# Fitting a helical minibinder to a YlxR domain-containing protein

This site on an alphaproteobacterial YlxR domain-containing protein posed a mixed chemical problem. Leucine, valine and proline side chains lay among charged groups, so a binder had to cover greasy surface without leaving buried charges unpartnered.

Target sequence: MISLNTHIPPPPEPFAFQQDPDPGTTGLEALEEEAIGGRRSPLRRCIVTGTVQDRSGMIRYAISPEGFVVPDLEGDLPGRGLWVTADRNVLIKAFKKSAFGRAARRSVRVDRNLPDLVEALLKRRCLDTIGLARRAGIAVAGFEKVREALKHGKAGVLLAASDGADDGRAKVRALAGEAPVIDLFDTGDLGHAFGRDHAVHAMLAPGRLAKRFLEDCRRYAGLRQSISGDGNCGPASAGRATDLTTS

Starting binder, 90 residues: MEFDKEEFLIFKKIFEAEKKFLKKELKKKNFSKKQKKVLKKKIRVLKTVLDILSVLEKLNGSDDSDYYYAVFLIDWLFSVFRKKLKDKKK

Predicted structure:
């Protein structure tokens, strides 16, 4: 058996092993922390818009040693974090404004597919939280199971498949009361999260996982591509993707 | 450094195994609070990068030439975990 470890050169230095143990706060970063209310503040400044916002609506990016911008949904990658509002259009503007390079004060590489990557990562994170809730016994799937569960308590969040019939989503909304309803995931995605081929309706009980799920869903919704794409009220029959006539 | 899709999958599996190993070590050994914090951080770094690699695998769905970004992420993991991966081969 040939070991793939023969391709791995011995580490020349343990330097890469010693990640940024204290993100070296220098003059600029210290001033920004003071303006935002310190390091432990939940607030972050978006490098694209300049607005200060709660980080629950934002996404952290780290810069790899080779200069690649890498999304960091958990905030765990080493190095200084760069924060961007969780909105696809804002992230696309980062390319126009060279926001990552300017904020990092170095050359960086930003993959052209970064918005799609971030969208897919957020979708995966949302679905993983459903799976965790299932294993914890606080999630149910199926319209009748949801209805039965609601007789005994309120939902933390209700789920209706995005490719389900409009009347199916209306039925869930009618059951929801004031509970939030999420319709961002198709029947296959929900099915896999519940260990099935398909799921049309589901719910999560109130609690920490439901709150985390909702926060991630809001970020995911902000990164999704428009359903209409260039097929809005009429893709321009003259070949332009956007016919922005004033109608 | 470049490698094809098969090599990418093998390296991804190597780091998935590293993550599992660190999780087992965290359970089995009596670590100080500081040591546990470091170990948990390494596990979370591995999870973050492995999730990106998994999404890239699906999102690109494609020829070997489209793994350029993935190759770079694998190299980053080697630079961070190289010494420990080598020690585990013992």
């Amino acid at each position: 058996m040939i070991s793939l470890n023969t391709h791995i050169p011995p580490p020349p230095e343990p330097f890469a092993f010693q990640q940024d143990p204290d993100p070296g706060t220098t003059g600029l970063e210290a001033l920004e922390e003071e303006a935002i209310g310190g390091r432990r503040s939940p607030l972050r400044r978006c490098i694209v818009t300049g607005t200060v916002q709660d980080r629950s609506g934002m996404i952290r990016y780290a810069i790899s040693p080779e200069g690649f911008v890498v999304p960091d949904l958990e905030g765990d990658l080493p190095g200084r974090g760069l924060w961007v509002t969780a909105d696809r259009n804002v992230l696309i503007k980062a390319f126009k404004k060279s926001a990552f390079g300017r904020a990092a004060r170095r050359s960086v590489r930003v993959d052209r597919n970064l918005p799609d990557l971030v969208e897919a990562l957020l979708k995966r994170r949302c679905l993983d939280t459903i799976g965790l809730a299932r294993r914890a016994g606080i999630a149910v799937a199926g319209f009748e199971k949801v209805r039965e569960a609601l007789k005994h308590g309120k939902a933390g969040v209700l789920l209706a498949a995005s490719d389900g019939a409009d009347d199916g989503r209306a039925k869930v909304r009618a059951l929801a009361g004031e509970a939030p309803v999420i319709d961002l995931f198709d029947t296959g995605d929900l099915g896999h999260a519940f260990g099935r081929d398909h799921a049309v309706h589901a719910m999560l009980a109130p609690g920490r996982l439901a709150k985390r799920f909702l926060e991630d869903c809001r970020r995911y919704a902000g990164l999704r591509q428009s359903i209409s794409g260039d097929g809005n009220c009429g893709p321009a029959s003259a070949g332009r993707a956007t016919d922005l006539t004033t109608s | 450094m470049e490698f094809d899709k098969e090599e990418f999958l093998i390296f991804k599996k190597i780091f998935e195994a590293e993550k599992k190993f660190l999780k087992k070590e965290l359970k089995k050994k009596n670590f100080s609070k500081k040591q546990k914090k470091v170990l948990k951080k390494k596990i979370r770094v591995l999870k973050t990068v492995l999730d990106i690699l998994s999404v890239l695998e699906k999102l690109n769905g494609s020829d070997d030439s489209d793994y350029y970004y993935a190759v770079f992420l694998i190299d980053w993991l080697f630079s961070v975990f190289r010494k420990k991966l080598k020690d585990k081969k013992k």

All structures and binding outcomes here were computed, not measured. Each mutant was made from the best binder so far, called the incumbent.

## 1. R44P+F72W+F81L

Binder Arg44 formed a salt bridge with target Asp76, and binder Phe72 lay against target Glu66 and Phe68. Binder Phe81 had no steady partner. This form was predicted to grip the target far less tightly. It could not be placed reliably, plausibly because proline both removed the salt bridge and disrupted helix 2.

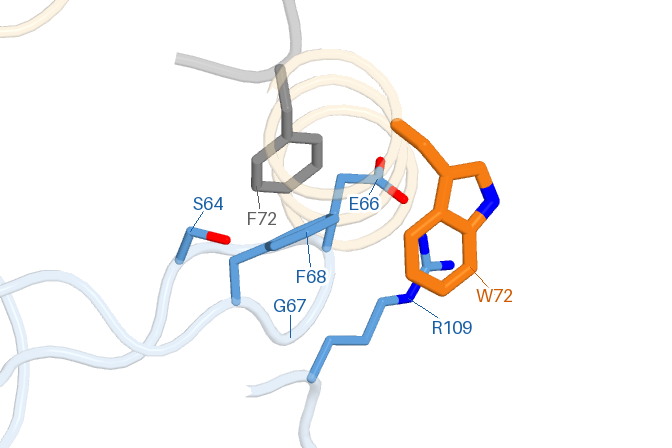
F72W laid onto the earlier pose, with the old side chain gray, the new one orange, and target residues including Glu66 and Phe68 blue. In every panel, a dashed line is a polar contact in that particular model; a bond that most other predictions lack is treated as absent in the text.

## 2. K42L+F72W+L73F

Binder Lys42 grazed target Phe17, while binder Phe72 and Leu73 covered target Glu66, Phe68 and Val70. Modelled in complex, the mutant seemed no different as a binder. Trp72 reached target Ile8, Pro65 and Glu66, but the other two positions disengaged. Gains and losses may have cancelled.

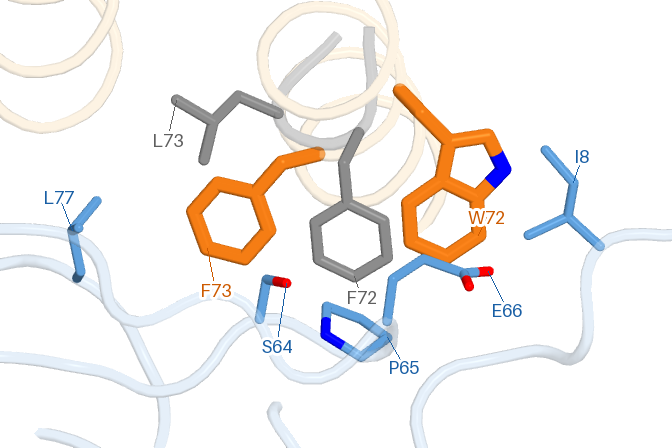
F72W+L73F with target Ile8, Pro65 and Glu66.

## 3. I10V+F78Y+K84R

Of these binder residues, only Ile10 had a steady partner, target Leu4. The predicted outcome for binding was essentially no change. None of the replacements held a contact, suggesting that this one was dispensable.

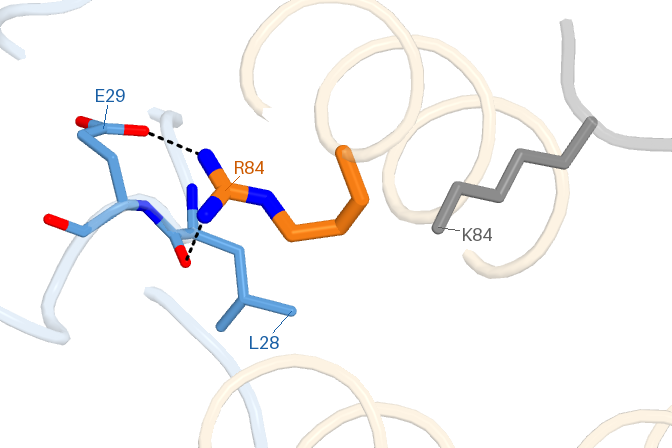
K84R with target Leu28 and Glu29.

## 4. I52T+S79G

Binder Ile52 nestled among target Pro71, Leu117 and Leu121; binder Ser79 had no steady partner. Upon mutation, the complex was predicted to form about as readily. Thr52 kept only target Leu117, but binder Glu18 and Leu46 shifted onto target Phe17, perhaps compensating.

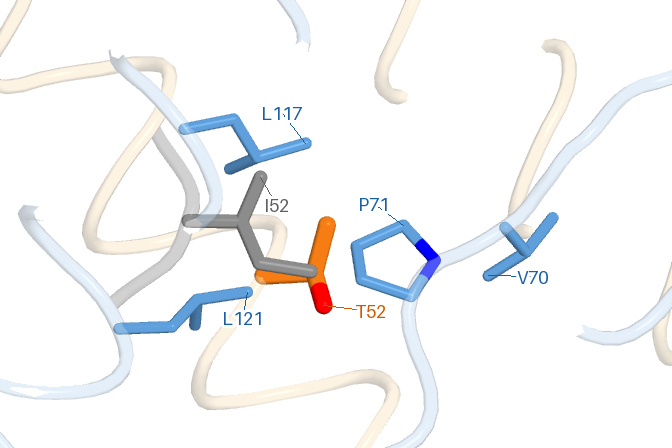
I52T with target Pro71, Leu117 and Leu121.

## 5. V45A+W76L+S79A

Binder Val45 touched target Asp76, and binder Trp76 spanned target Ser64, Pro65, Val70, Leu77 and Pro78. Predicted binding trailed that of the incumbent. Ala45 only brushed the target, Leu76 lost steady contact, and Ala79 gained none. Leucine probably could not replace the broad indole ring, although that mutation was not tested alone.

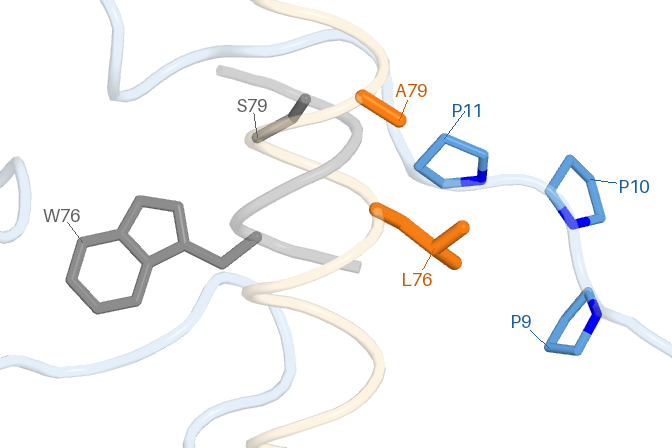
W76L+S79A with target Pro9, Pro10 and Pro11.

## 6. V49I+N60F+Y69F

Binder Val49 grazed target Leu77, and binder Asn60 lacked a partner. Binder Tyr69 leaned on target Phe68 and hydrogen-bonded to the backbone of target Val69. With these mutations, the modelled binder appeared to bind more tightly, and it became the incumbent.

Ile49 now pressed against target Leu77, its extra carbon plausibly filling a gap. Phe69 gave up the hydrogen bond but contacted target Phe68, Val70 and Asp111, while binder Phe60 stayed unengaged. The credit could not be divided among the three.

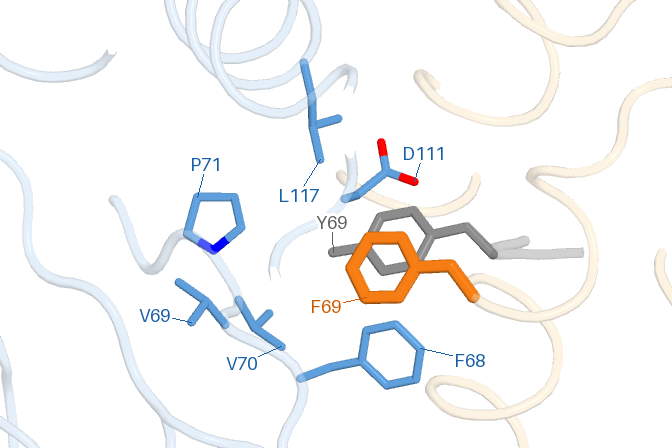
Y69F with target Phe68, Val69, Val70 and Asp111.

## 7. F11L+Y68F

Binder Tyr68 rested on target Phe68, whereas binder Phe11 made no lasting contact. This form was predicted to grip about as tightly as the incumbent. Leu11 remained unengaged and the new ring kept the same partner, so the hydroxyl probably contributed little.

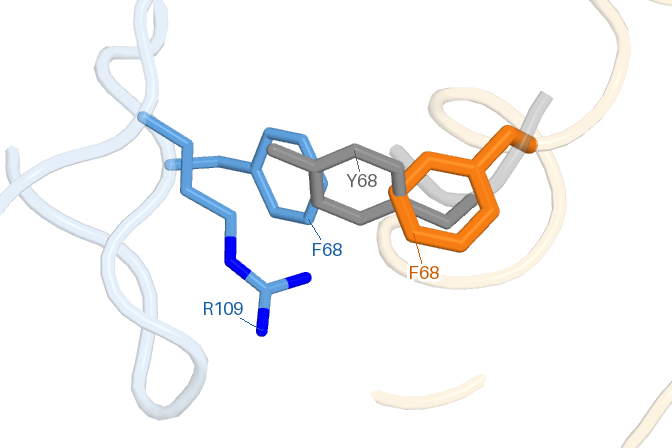
Binder Y68F with target Phe68 and Arg109.

## 8. D51W+D66Y+W76Y

Binder Asp51 paired with target Arg124, binder Asp66 hydrogen-bonded to target Asn113, and binder Trp76 covered the patch around target Pro65 and Pro78. In the model, this mutant seemed a far weaker binder. No dependable pose emerged to explain why. The lost charge pair and the smaller ring at position 76 were both reasonable suspects.

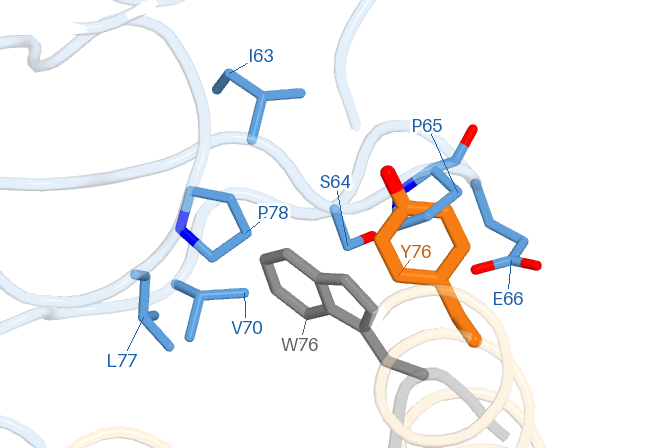
W76Y laid onto the earlier pose, with target Ser64, Pro65, Leu77 and Pro78.

## 9. I49V+D87W

Binder Ile49 sat against target Leu77, and binder Asp87 had no steady partner. The predicted outcome for binding was a decline. Val49 again only grazed target Leu77, and binder Trp87 skimmed the target's N-terminal segment. Together with mutant 6, this suggested that isoleucine fitted better, though D87W might also have cost something.

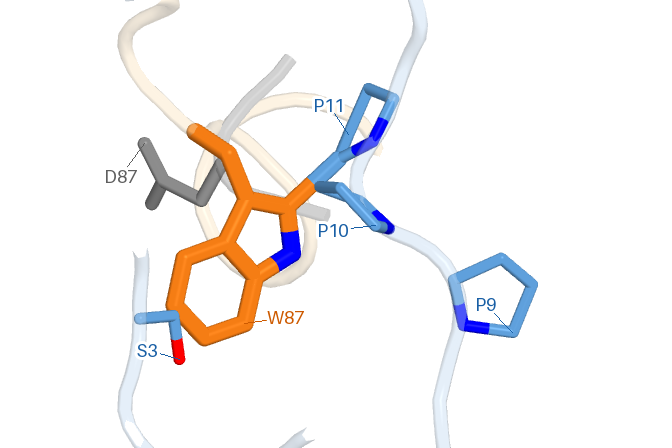
D87W with target Ser3, Pro9 and Pro10.

## 10. E18H+F69M

Binder Phe69 contacted target Phe68, Val70 and Asp111; binder Glu18 was unengaged. Upon mutation, the complex was expected to form about as readily. His18 found no partner and Met69 retained only target Phe68, hinting that position 69 did not need a ring.

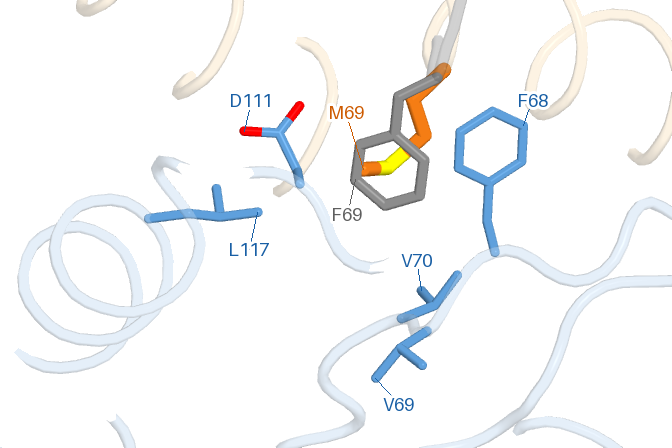
F69M with target Phe68, Val70 and Asp111.

## 11. T48D+S54R+L73F

Binder Thr48 and Leu73 touched target Leu77 and Val70 respectively, and binder Ser54 brushed target Arg124. Predicted binding fell far behind the incumbent's.

Asp48 sat near target Asp72 and Asp76, and binder Arg54 met target Arg124, placing like charges together twice. Binder Lys41 also let go of target Asp76. Repulsion was the likeliest cause, since binder Phe73 kept its contact and had been tolerated in mutant 2.

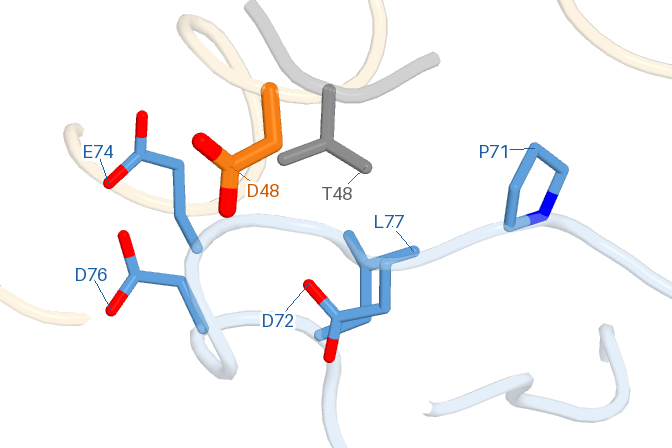
T48D with target Asp72, Glu74, Asp76 and Leu77.

## 12. F21P+V38Y+K42M

Binder Val38 touched target Phe17, binder Lys42 skimmed target Phe15 and Ala16, and binder Phe21 had no steady contact. With these mutations, the modelled binder appeared to bind far less tightly. No replacement engaged the target, and distant binder residues Ile49, Ile52 and Phe69 lost contacts. Proline may have distorted helix 1, unsettling the whole binding face.

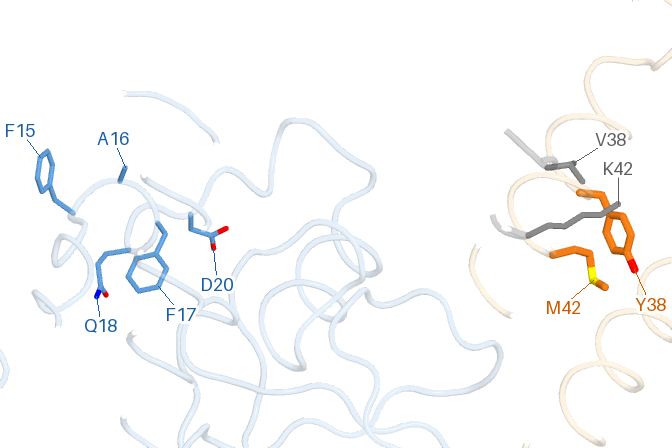
V38Y+K42M with target Phe15, Ala16 and Phe17.

## 13. F69L+F72S

Binder Phe69 lay on target Phe68, Val70 and Asp111, and binder Phe72 on target Glu66 and Phe68. This form was predicted to grip more tightly and became the incumbent.

Ser72 kept the old partners while hydrogen-bonding to target Ser64 and Glu66. Binder Leu69 retained target Phe68 and Asp111. In the shifted pose, binder Ser65 gained hydrogen bonds to target Asp111 and the backbone of target Arg112. Together, the smaller side chains may have let helix 3 settle against these polar groups.

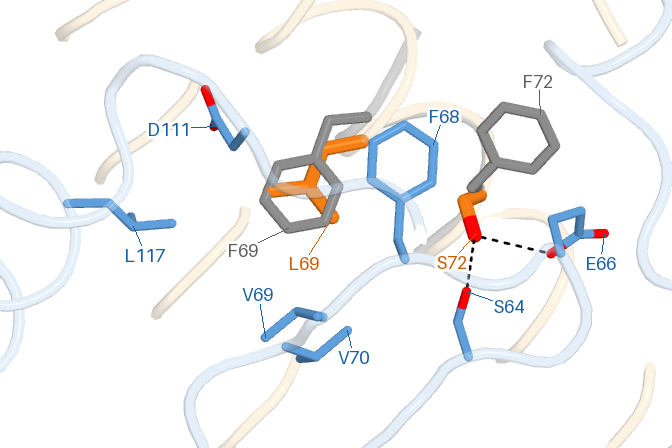
F69L+F72S with target Ser64, Glu66, Phe68 and Asp111.

## 14. L56I+K90Q

Binder Leu56 lightly touched target Asp111 and Leu117, while binder Lys90 had no partner. The modelled mutant seemed neither stronger nor weaker. Neither replacement made steady contact, suggesting that both positions were peripheral.

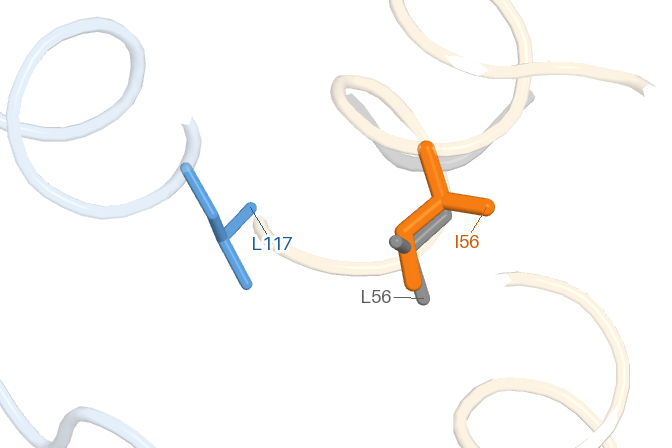
L56I with target Leu117.

## 15. I10Y+D66T+S79A

Binder Asp66 hydrogen-bonded to target Asn113 but lay near the like charge of target Asp111. Binder Ile10 and Ser79 were unengaged. The predicted outcome was no appreciable change in binding. Thr66 made a backbone hydrogen bond with target Asp111, and binder Tyr10 reached target Ile8. Binder Ser65 lost its hydrogen bonds, however, perhaps offsetting the relief from repulsion.

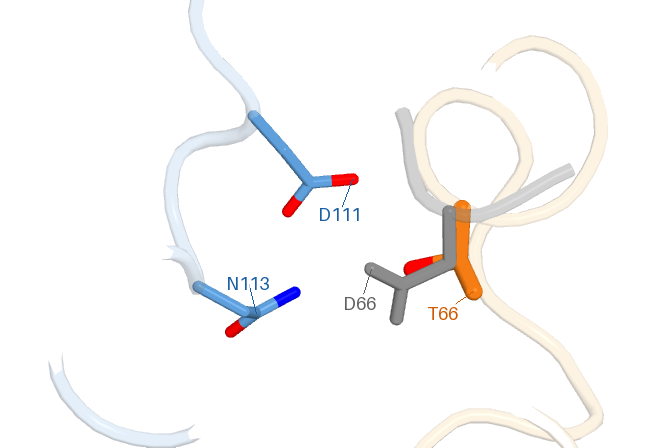
D66T with target Asp111 and Asn113.

## 16. K84Q+L85F

Neither Lys84 nor Leu85, late in the binder's helix 3, held onto the target. Upon mutation, the complex was predicted to form about as readily. The replacements were equally uninvolved, which probably explained the indifference.

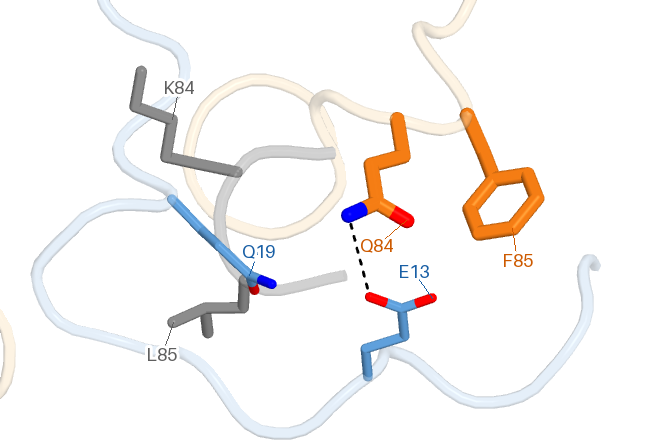
K84Q+L85F with target Glu13 and Gln19.

## 17. V38A+F81L

Binder Val38 and Phe81 made no lasting target contact in this incumbent. The mutant's predicted binding resembled the incumbent's. Neither new residue engaged, and a loss of packing between binder Asp51 and target Arg124 apparently cost little.

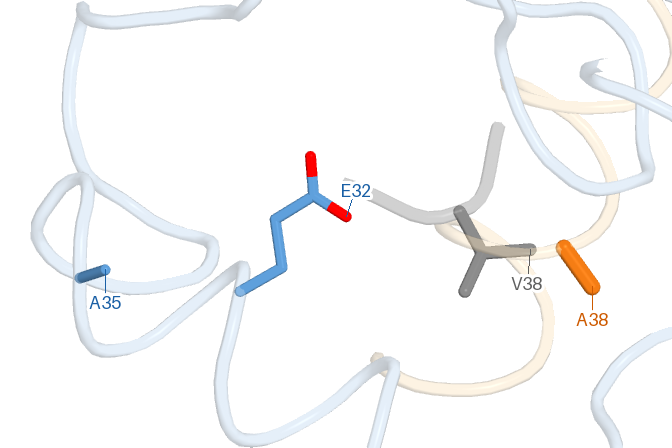
V38A with target Glu32 and Ala35.

## What this target wants from a binder

Mutant 13 was the best overall, carrying V49I+N60F+Y69L+F72S relative to the start. Its predicted binding was far better than the starting binder's, and its interface was modelled with confidence.

Final sequence: MEFDKEEFLIFKKIFEAEKKFLKKELKKKNFSKKQKKVLKKKIRVLKTILDILSVLEKLFGSDDSDYYLAVSLIDWLFSVFRKKLKDKKK

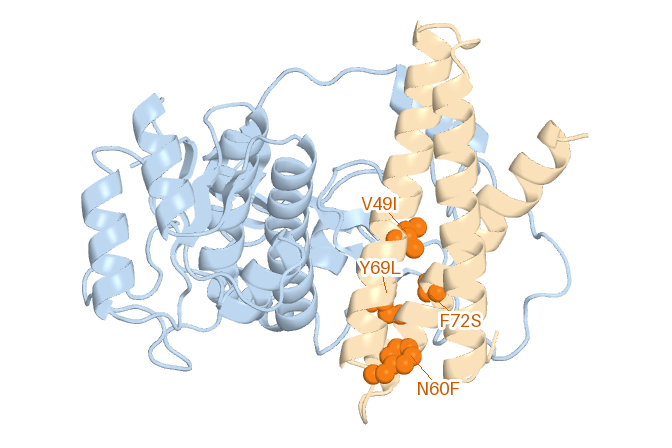
The final complex, with the target pale blue, the binder pale orange, and side chains that differ from the start as orange spheres.

On binder helix 2, the predictions favored a greasy core edged with complementary charges. Ile49 covered target Leu77, while binder Ile52 and Val55 covered target Leu117 and Leu121, although threonine was tolerated at position 52. Binder Lys41 and Arg44 paired with target Asp76, binder Lys47 with target Asp128, and binder Asp51 with target Arg124.

On binder helix 3, they favored a broad tryptophan at 76, a nonpolar side chain such as leucine at 69, and small hydrogen-bonding serines at 65 and 72. They disfavored mutants that put proline within a helix, shrank Trp76 or Ile49, or set like charges against target Asp76 and Arg124. Because mutations always came in groups, each of these preferences remained an inference.